Nanobody design against a Psychromonas PilZ domain-containing protein

The target was a PilZ domain-containing protein from Psychromonas.

Target sequence: MKDKREFPPIHPIGYCILSREGATDLETWQSNILEITAQGASIQCPDNWPGIQNDNVRMTLILEGEDIELKLSGIIMHQQPGVLGINFLSLNLDSAAHLQRVIELDIAKKIKNNESINA

Starting nanobody, numbered sequentially along the chain: QVQLQESGGGLVQAGGSLRLSCAASGRTFRIQVVGWFRQAPGKEREFVAAIFWKSSNSYDADSVKGRFAISRDNAKNTVYLQMNSLKPEDTAVYYCAAKVKNSISSNSEKYDYWGQGTQVTVSS

Here is the predicted structure of the unmutated complex.
Amino acid sequence: MKDKREFPPIHPIGYCILSREGATDLETWQSNILEITAQGASIQCPDNWPGIQNDNVRMTLILEGEDIELKLSGIIMHQQPGVLGINFLSLNLDSAAHLQRVIELDIAKKIKNNESINA
Amino acid sequence: QVQLQESGGGLVQAGGSLRLSCAASGRTFRIQVVGWFRQAPGKEREFVAAIFWKSSNSYDADSVKGRFAISRDNAKNTVYLQMNSLKPEDTAVYYCAAKVKNSISSNSEKYDYWGQGTQVTVSS
Repeated sequence: MKDKREFPPIHPIGYCILSREGATDLETWQSNILEITAQGASIQCPDNWPGIQNDNVRMTLILEGEDIELKLSGIIMHQQPGVLGINFLSLNLDSAAHLQRVIELDIAKKIKNNESINA
Repeated sequence: QVQLQESGGGLVQAGGSLRLSCAASGRTFRIQVVGWFRQAPGKEREFVAAIFWKSSNSYDADSVKGRFAISRDNAKNTVYLQMNSLKPEDTAVYYCAAKVKNSISSNSEKYDYWGQGTQVTVSS
């Protein structure tokens, strides 16, 4: 599948609800979102996070004061002090369109704010 | 350090509703998650629902999804469990639990503080 367009990373106000696939108990963490791209996200690493690279995760991204909720699946790509980097595994059509819309709206807000400042 | 007190239990007919309350006192600033567990006679304690103390995000067990709703009032240091469309299999002692780590877990061993429980009995 081909996507000719790459969006710049966005830094929305929001948090991620994160759980591991295949865990025997329900466990779900809440952490701040650091960055979102079309292909993945980085989040603040939760305290005592037990996952490792290549773990499958489910995540809910809650943006703009809970007005926007994205449910996604992903893979842990890297773990650095304080940061989890996650690639999205596959997006259903609704989630992919919603993610693209959120990115486009954030970009449009930045352009509008710059226009107001320059006026 | 944290004390939890449940209230609101009782006897109700099937299809009815109850609202449970869990009031927290003591060093409540330590609490990150509050949840409800239940234990029927002869069964293991099971997860019902939990909520992050500082957000509106919550998680419900599949067996109660759509029927129970957890909520919080941090000004009163209280968490509520609204139980609707009650069934006889909801009969149990309901326990409030709190944890200091910021994750919701269905494993009761992960919770640091417990109330004494309140009985809910659903008659058919």

All structures and effects on binding came from computational models of the complex, and none was measured.

The first step, Y59G in the nanobody's CDR2, was predicted to be neutral. The models could not place the binder reliably with either tyrosine or glycine, so losing the ring said little about what this position might do in a formed interface. The starting design remained the reference.

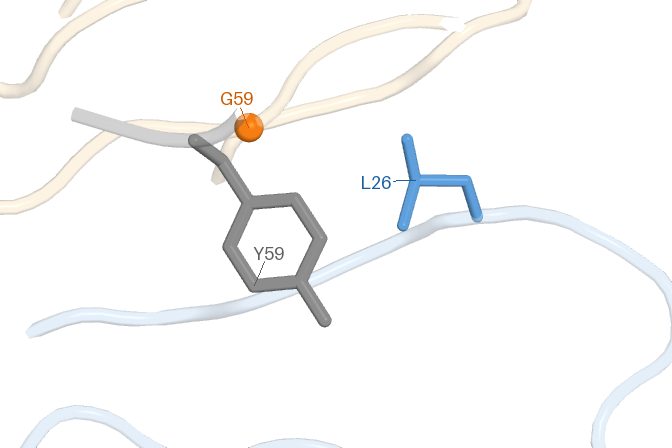
Y59G is shown with target L26, the old side chain in gray, the new residue in orange and the target's in blue. Here and below, any dashes link polar atoms that lie close in one sampled model; the text counts only contacts that most of the models share.

Next, F52L in CDR2 and S106N in CDR3 were together predicted to be deleterious. An aromatic ring gave way to a branched aliphatic group, and a small hydroxyl to a longer amide. The binding mode was uncertain before and after, leaving no contacts to explain the decline, and neither change was kept.

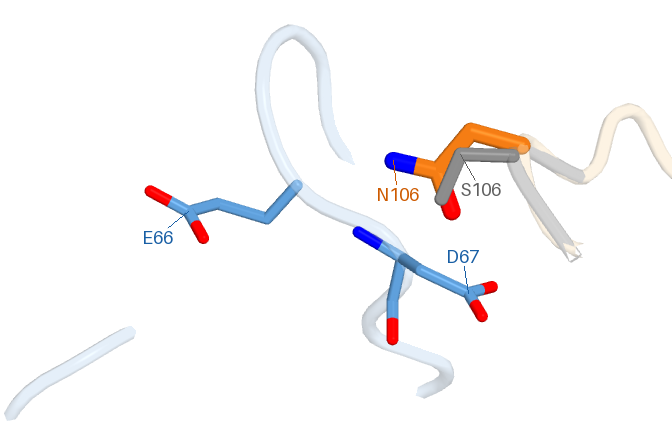
S106N is shown with target E66 and D67, the old binder laid onto the new pose.

Pairing F52K with S55T, both in CDR2, also came out as deleterious in the prediction. This put a flexible, charged side chain at 52 and added a methyl group at 55. The nanobody still had no settled position on the target, so the cause was unclear, and the pair was dropped.

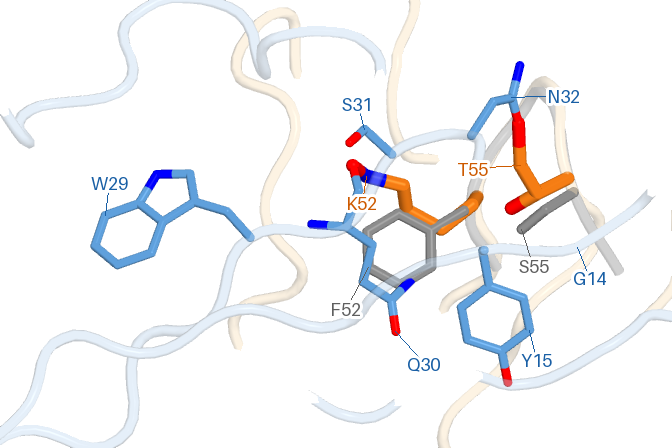
F52K and S55T are shown with target Y15, W29, Q30 and their neighbors, the old binder laid onto the new pose.

F52Y with S55T was predicted to be beneficial, and the complex now took on a defined arrangement. The binder's Y52 hydrogen-bonded to the backbone of target T28 and W29 and to the T28 side chain, while resting against Q30. Its T55 lay against target Y15 and Q30 and hydrogen-bonded to the latter. Tyrosine keeps the ring of phenylalanine and adds a hydroxyl that can both donate and accept, which plausibly suited the polar groups along this target strand. The preceding variant differed only in having lysine at 52, so that residue mattered, although threonine's share was not isolated. Both changes entered the reference.

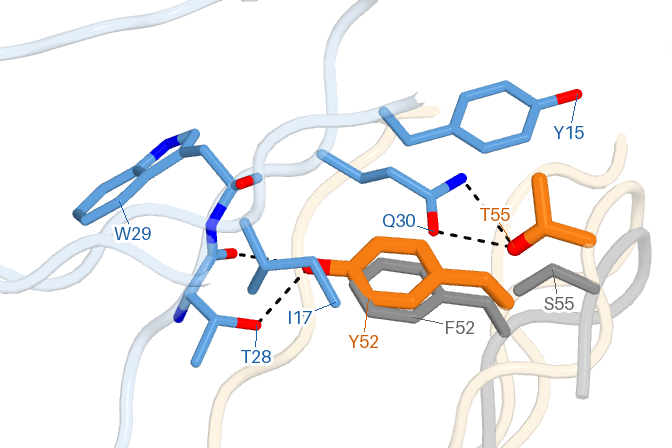
F52Y and S55T are shown with target Y15, I17, T28, W29 and Q30.

Y52S, made alone, was predicted to be strongly deleterious. The defined binding mode disappeared. Serine also carries a hydroxyl, but probably holds it too near the main chain to reach target T28 and W29, and it has no ring to lay against Q30. Tyrosine stayed.

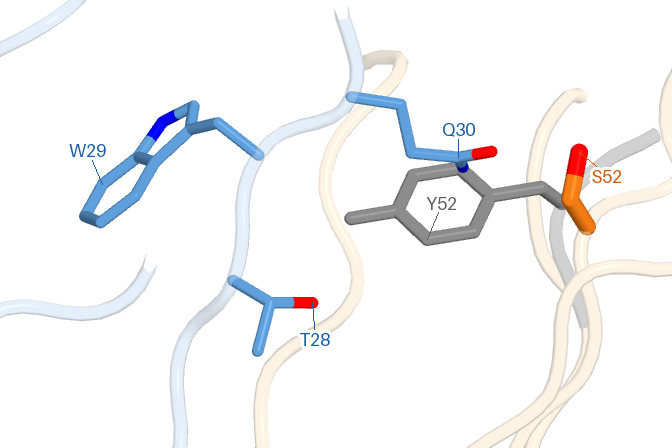
Y52S is shown with target T28, W29 and Q30.

For K54I in CDR2, the predicted effect was strongly deleterious. The lysine had made no consistent contact with the target, yet with isoleucine the nanobody could no longer be placed reliably. Direct contacts did not account for this. A hydrophobic, beta-branched residue may have disturbed the loop that presented Y52 and T55, and the change was discarded.

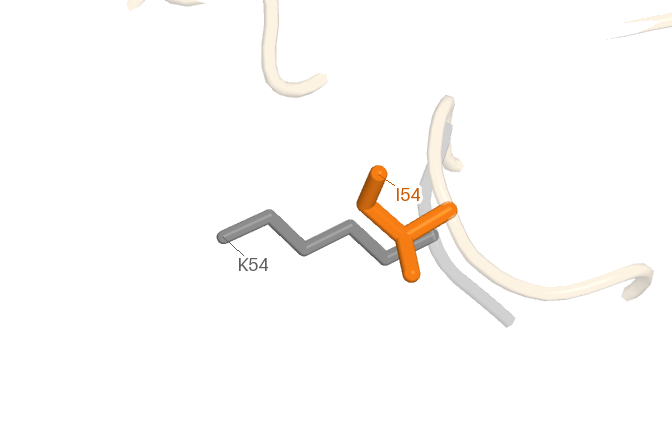
K54I is shown with the variant laid onto the earlier design's pose and no target residue near enough to draw.

V100R in CDR3 was neutral in the prediction. Neither valine nor arginine engaged the target in any lasting way, which probably explained why so large a change in size and charge was tolerated. The reference kept its valine.

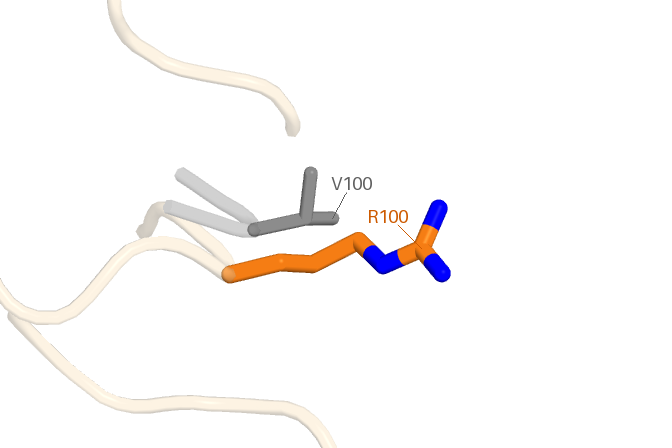
V100R is shown with no target residue near enough to draw.

The following step combined F29S in CDR1 with S103H in CDR3 and was predicted to be beneficial. Binder position 29 had no regular partner on the target in either form. At 103, serine had only leaned on target W29, whereas histidine kept that contact and added a hydrogen bond to target E27. An imidazole suits such a spot, offering a flat surface to the tryptophan and a donor to the carboxylate. Elsewhere, the binder's Y52 gained packing with target I17 and T28, and its K101 with target D47, while binder N102 and S106 each lost a hydrogen bond to the target backbone, at Q30 and L26 respectively. Histidine had the more visible role, but the two changes were not tested separately. Both were carried forward.

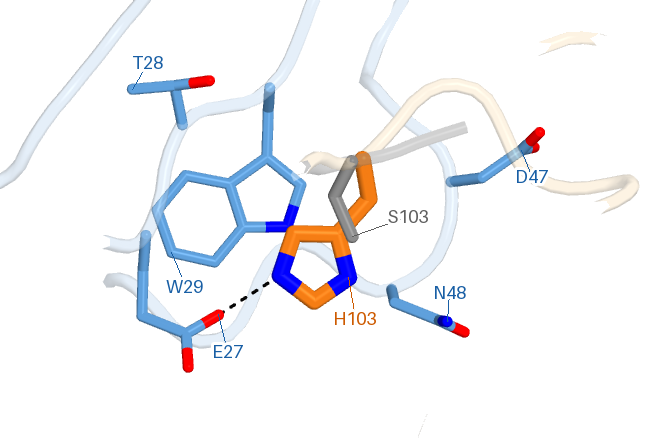
S103H is shown with target E27, T28, W29, D47 and N48.

Returning two positions to serine, with T55S and H103S, had a deleterious predicted effect. The binder's S55 still touched target Y15 and hydrogen-bonded to Q30, but no longer packed against that glutamine. Its S103 stayed against target W29 and lost the bond to E27. Binder S105 also let go of E27 and Y52 lost its packing with target T28, although N102 regained its bond to the Q30 backbone. These losses suggested that the threonine methyl, the imidazole or both were useful, and the reference retained T55 and H103.

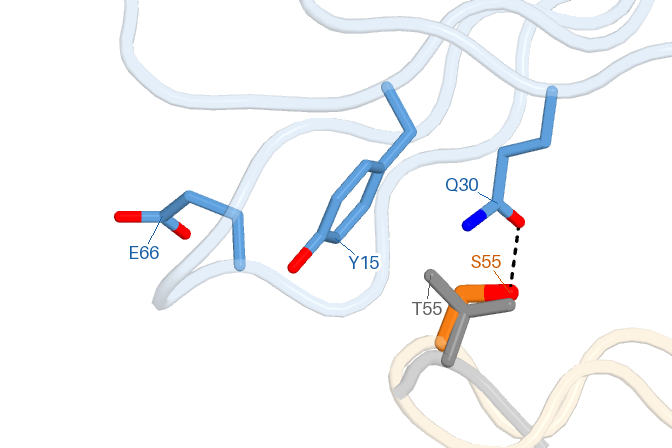
T55S is shown with target Y15, Q30 and E66.

Y59D in CDR2 and N102D in CDR3 were jointly predicted to be deleterious. The binder's Y59 had covered target L26 and T28, whereas the shorter aspartate reached only L26. Its N102 had packed against target Q30 and shared a main-chain hydrogen bond with it, but D102 merely grazed W29 and Q30. The surroundings shifted too: binder Y52 traded packing with target I17 and T28 for W29, and K101 left D47, while N57 gained a bond to Q30 and S105 settled against E27. Two added negative charges may have been unwelcome on a surface that already carried E27, D47 and E69, though lost packing was an equally plausible cause. Neither change was adopted.

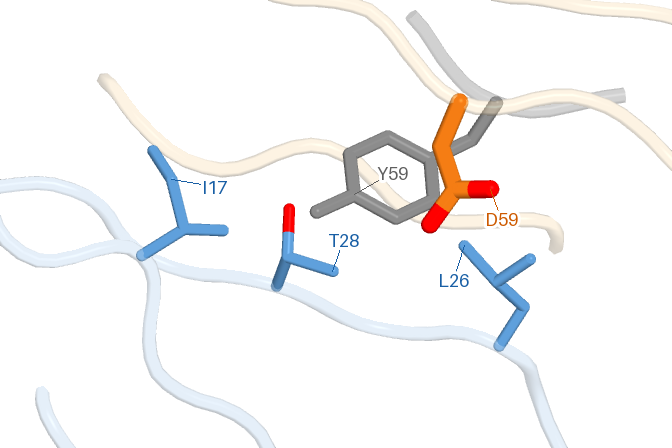
Y59D is shown with target I17, L26 and T28.

K99N in CDR3 was predicted to be beneficial. Neither lysine nor asparagine made a persistent contact with the target, and the one new interaction was in CDR2, a hydrogen bond from binder N57 to target E69. The effect was presumably indirect, perhaps because a shorter, uncharged residue near the base of CDR3 let the loops sit differently. This variant became the reference.

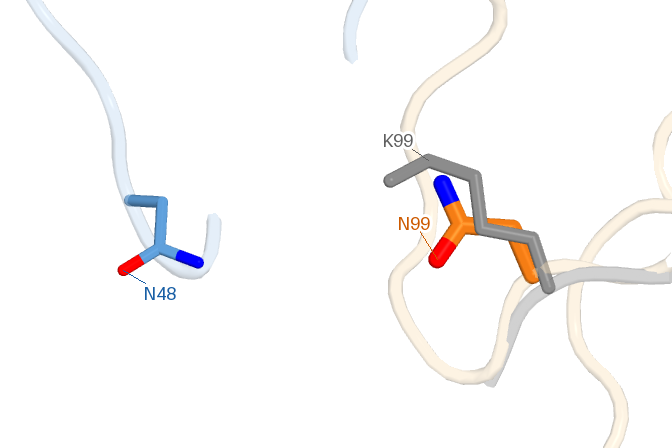
K99N is shown with target N48.

With S105I, further along CDR3, the prediction was strongly deleterious. The serine had hydrogen-bonded to target E27, and the variant had no dependable binding mode. Isoleucine cannot make that side-chain bond, and it probably crowded the carboxylate with hydrophobic bulk. Serine was retained.

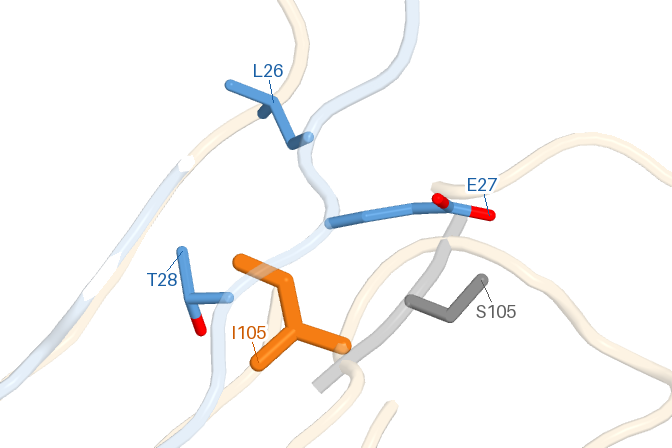
S105I is shown with target L26, E27 and T28.

Y52S together with H103T was predicted to be strongly deleterious. In the reference, these two binder rings had between them contacted target I17 and the whole stretch from E27 to Q30. With small hydroxyl residues in their place, the models found no reliable arrangement. Because Y52S alone had done the same to an earlier reference, the step revealed little about threonine at 103. Both changes were set aside.

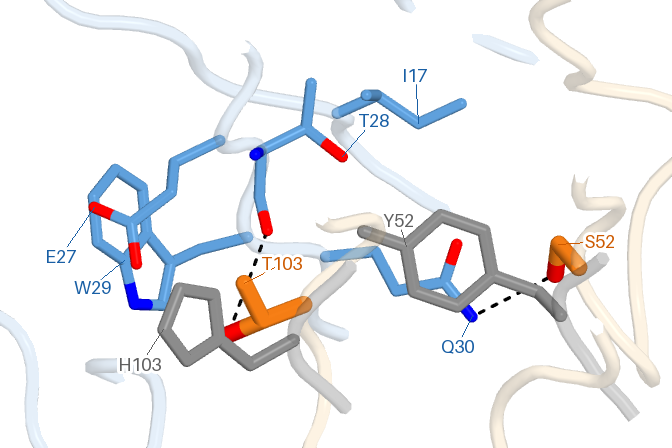
H103T and Y52S are shown with target I17, E27, T28, W29 and Q30.

The combination of T55Y and N102M had a strongly deleterious predicted effect, although the complex stayed well defined. The binder's Y55 still lay against target Y15 and Q30 but lacked threonine's hydrogen bond to Q30. Its M102 preserved both the packing and the main-chain bond with that glutamine. Binder N57 switched its hydrogen bond from target E69 to Y15, and S106 gained one to the backbone of target L26. Tyrosine may have been too long to position its hydroxyl as threonine did, but these modest differences did not fully explain so large a decline, and methionine could have contributed. The reference was unchanged.

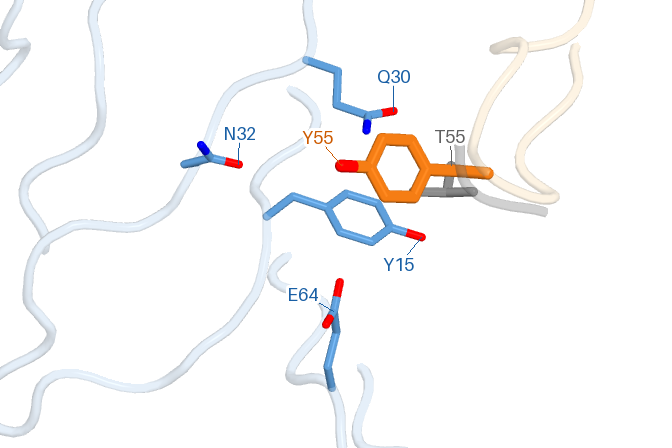
T55Y is shown with target Y15, Q30, N32 and E64.

I104V in CDR3 was predicted to be neutral. Valine, one carbon smaller, kept both the hydrophobic contact with target L26 and the main-chain hydrogen bond with T28, so either branched side chain appeared adequate. The bond from binder N57 to target E69 was lost at no evident cost, a reason for caution in using it to explain K99N. Isoleucine stayed in the reference.

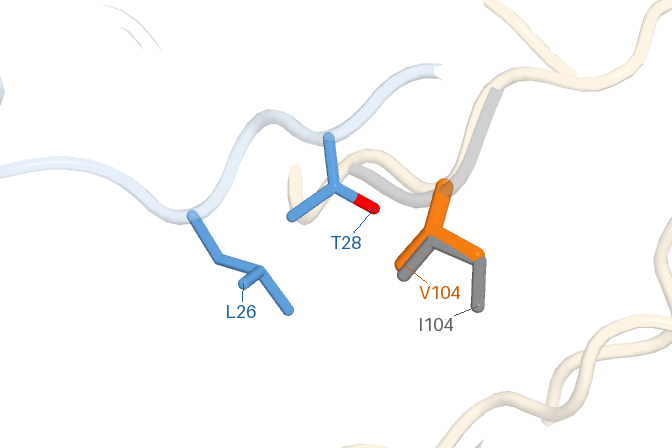
I104V is shown with target L26 and T28.

The best design overall was the reference established by K99N, which carried F29S, F52Y, S55T, K99N and S103H. Together these changes were predicted to be strongly beneficial relative to the start, and the interface was modelled with confidence.

Final sequence: QVQLQESGGGLVQAGGSLRLSCAASGRTSRIQVVGWFRQAPGKEREFVAAIYWKTSNSYDADSVKGRFAISRDNAKNTVYLQMNSLKPEDTAVYYCAANVKNHISSNSEKYDYWGQGTQVTVSS

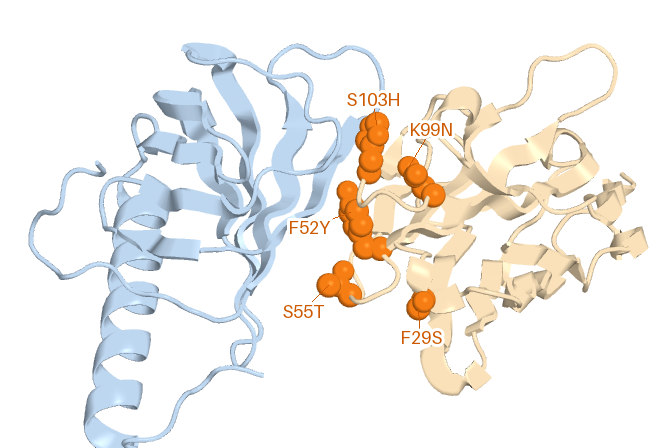
The whole final complex is shown with the target in pale blue, the binder in pale orange and the side chains that differ from the start as orange spheres.

The predictions favored a binder that engaged the target from L26 to Q30, mostly a strand, with both CDR2 and CDR3. In CDR2, the clearest preference was for tyrosine at 52, packing against target I17 and Q30 and hydrogen-bonding at T28 and W29. The better designs also had a compact threonine at 55, beside target Y15 and Q30. In CDR3, the main chain of N102, I104 and S106 paired with that of target Q30, T28 and L26. The favored side chains there were a histidine at 103 bridging target E27 and W29, isoleucine or valine at 104 against target L26, and a small hydrogen-bond donor, serine, at 105 facing E27. Around this core, the binder's framework F47 and CDR2 Y59 covered target L26, its N57 met target I17 and E69, and its K101 lay against target D47 and N48.

The models disfavored shrinking 52 to serine and putting isoleucine at 105, as well as the paired aspartates at 59 and 102 and the paired larger residues at 55 and 102. Positions without direct contacts were not automatically free to vary: 100 tolerated arginine, but the predictions preferred lysine to isoleucine at 54 and asparagine to lysine at 99.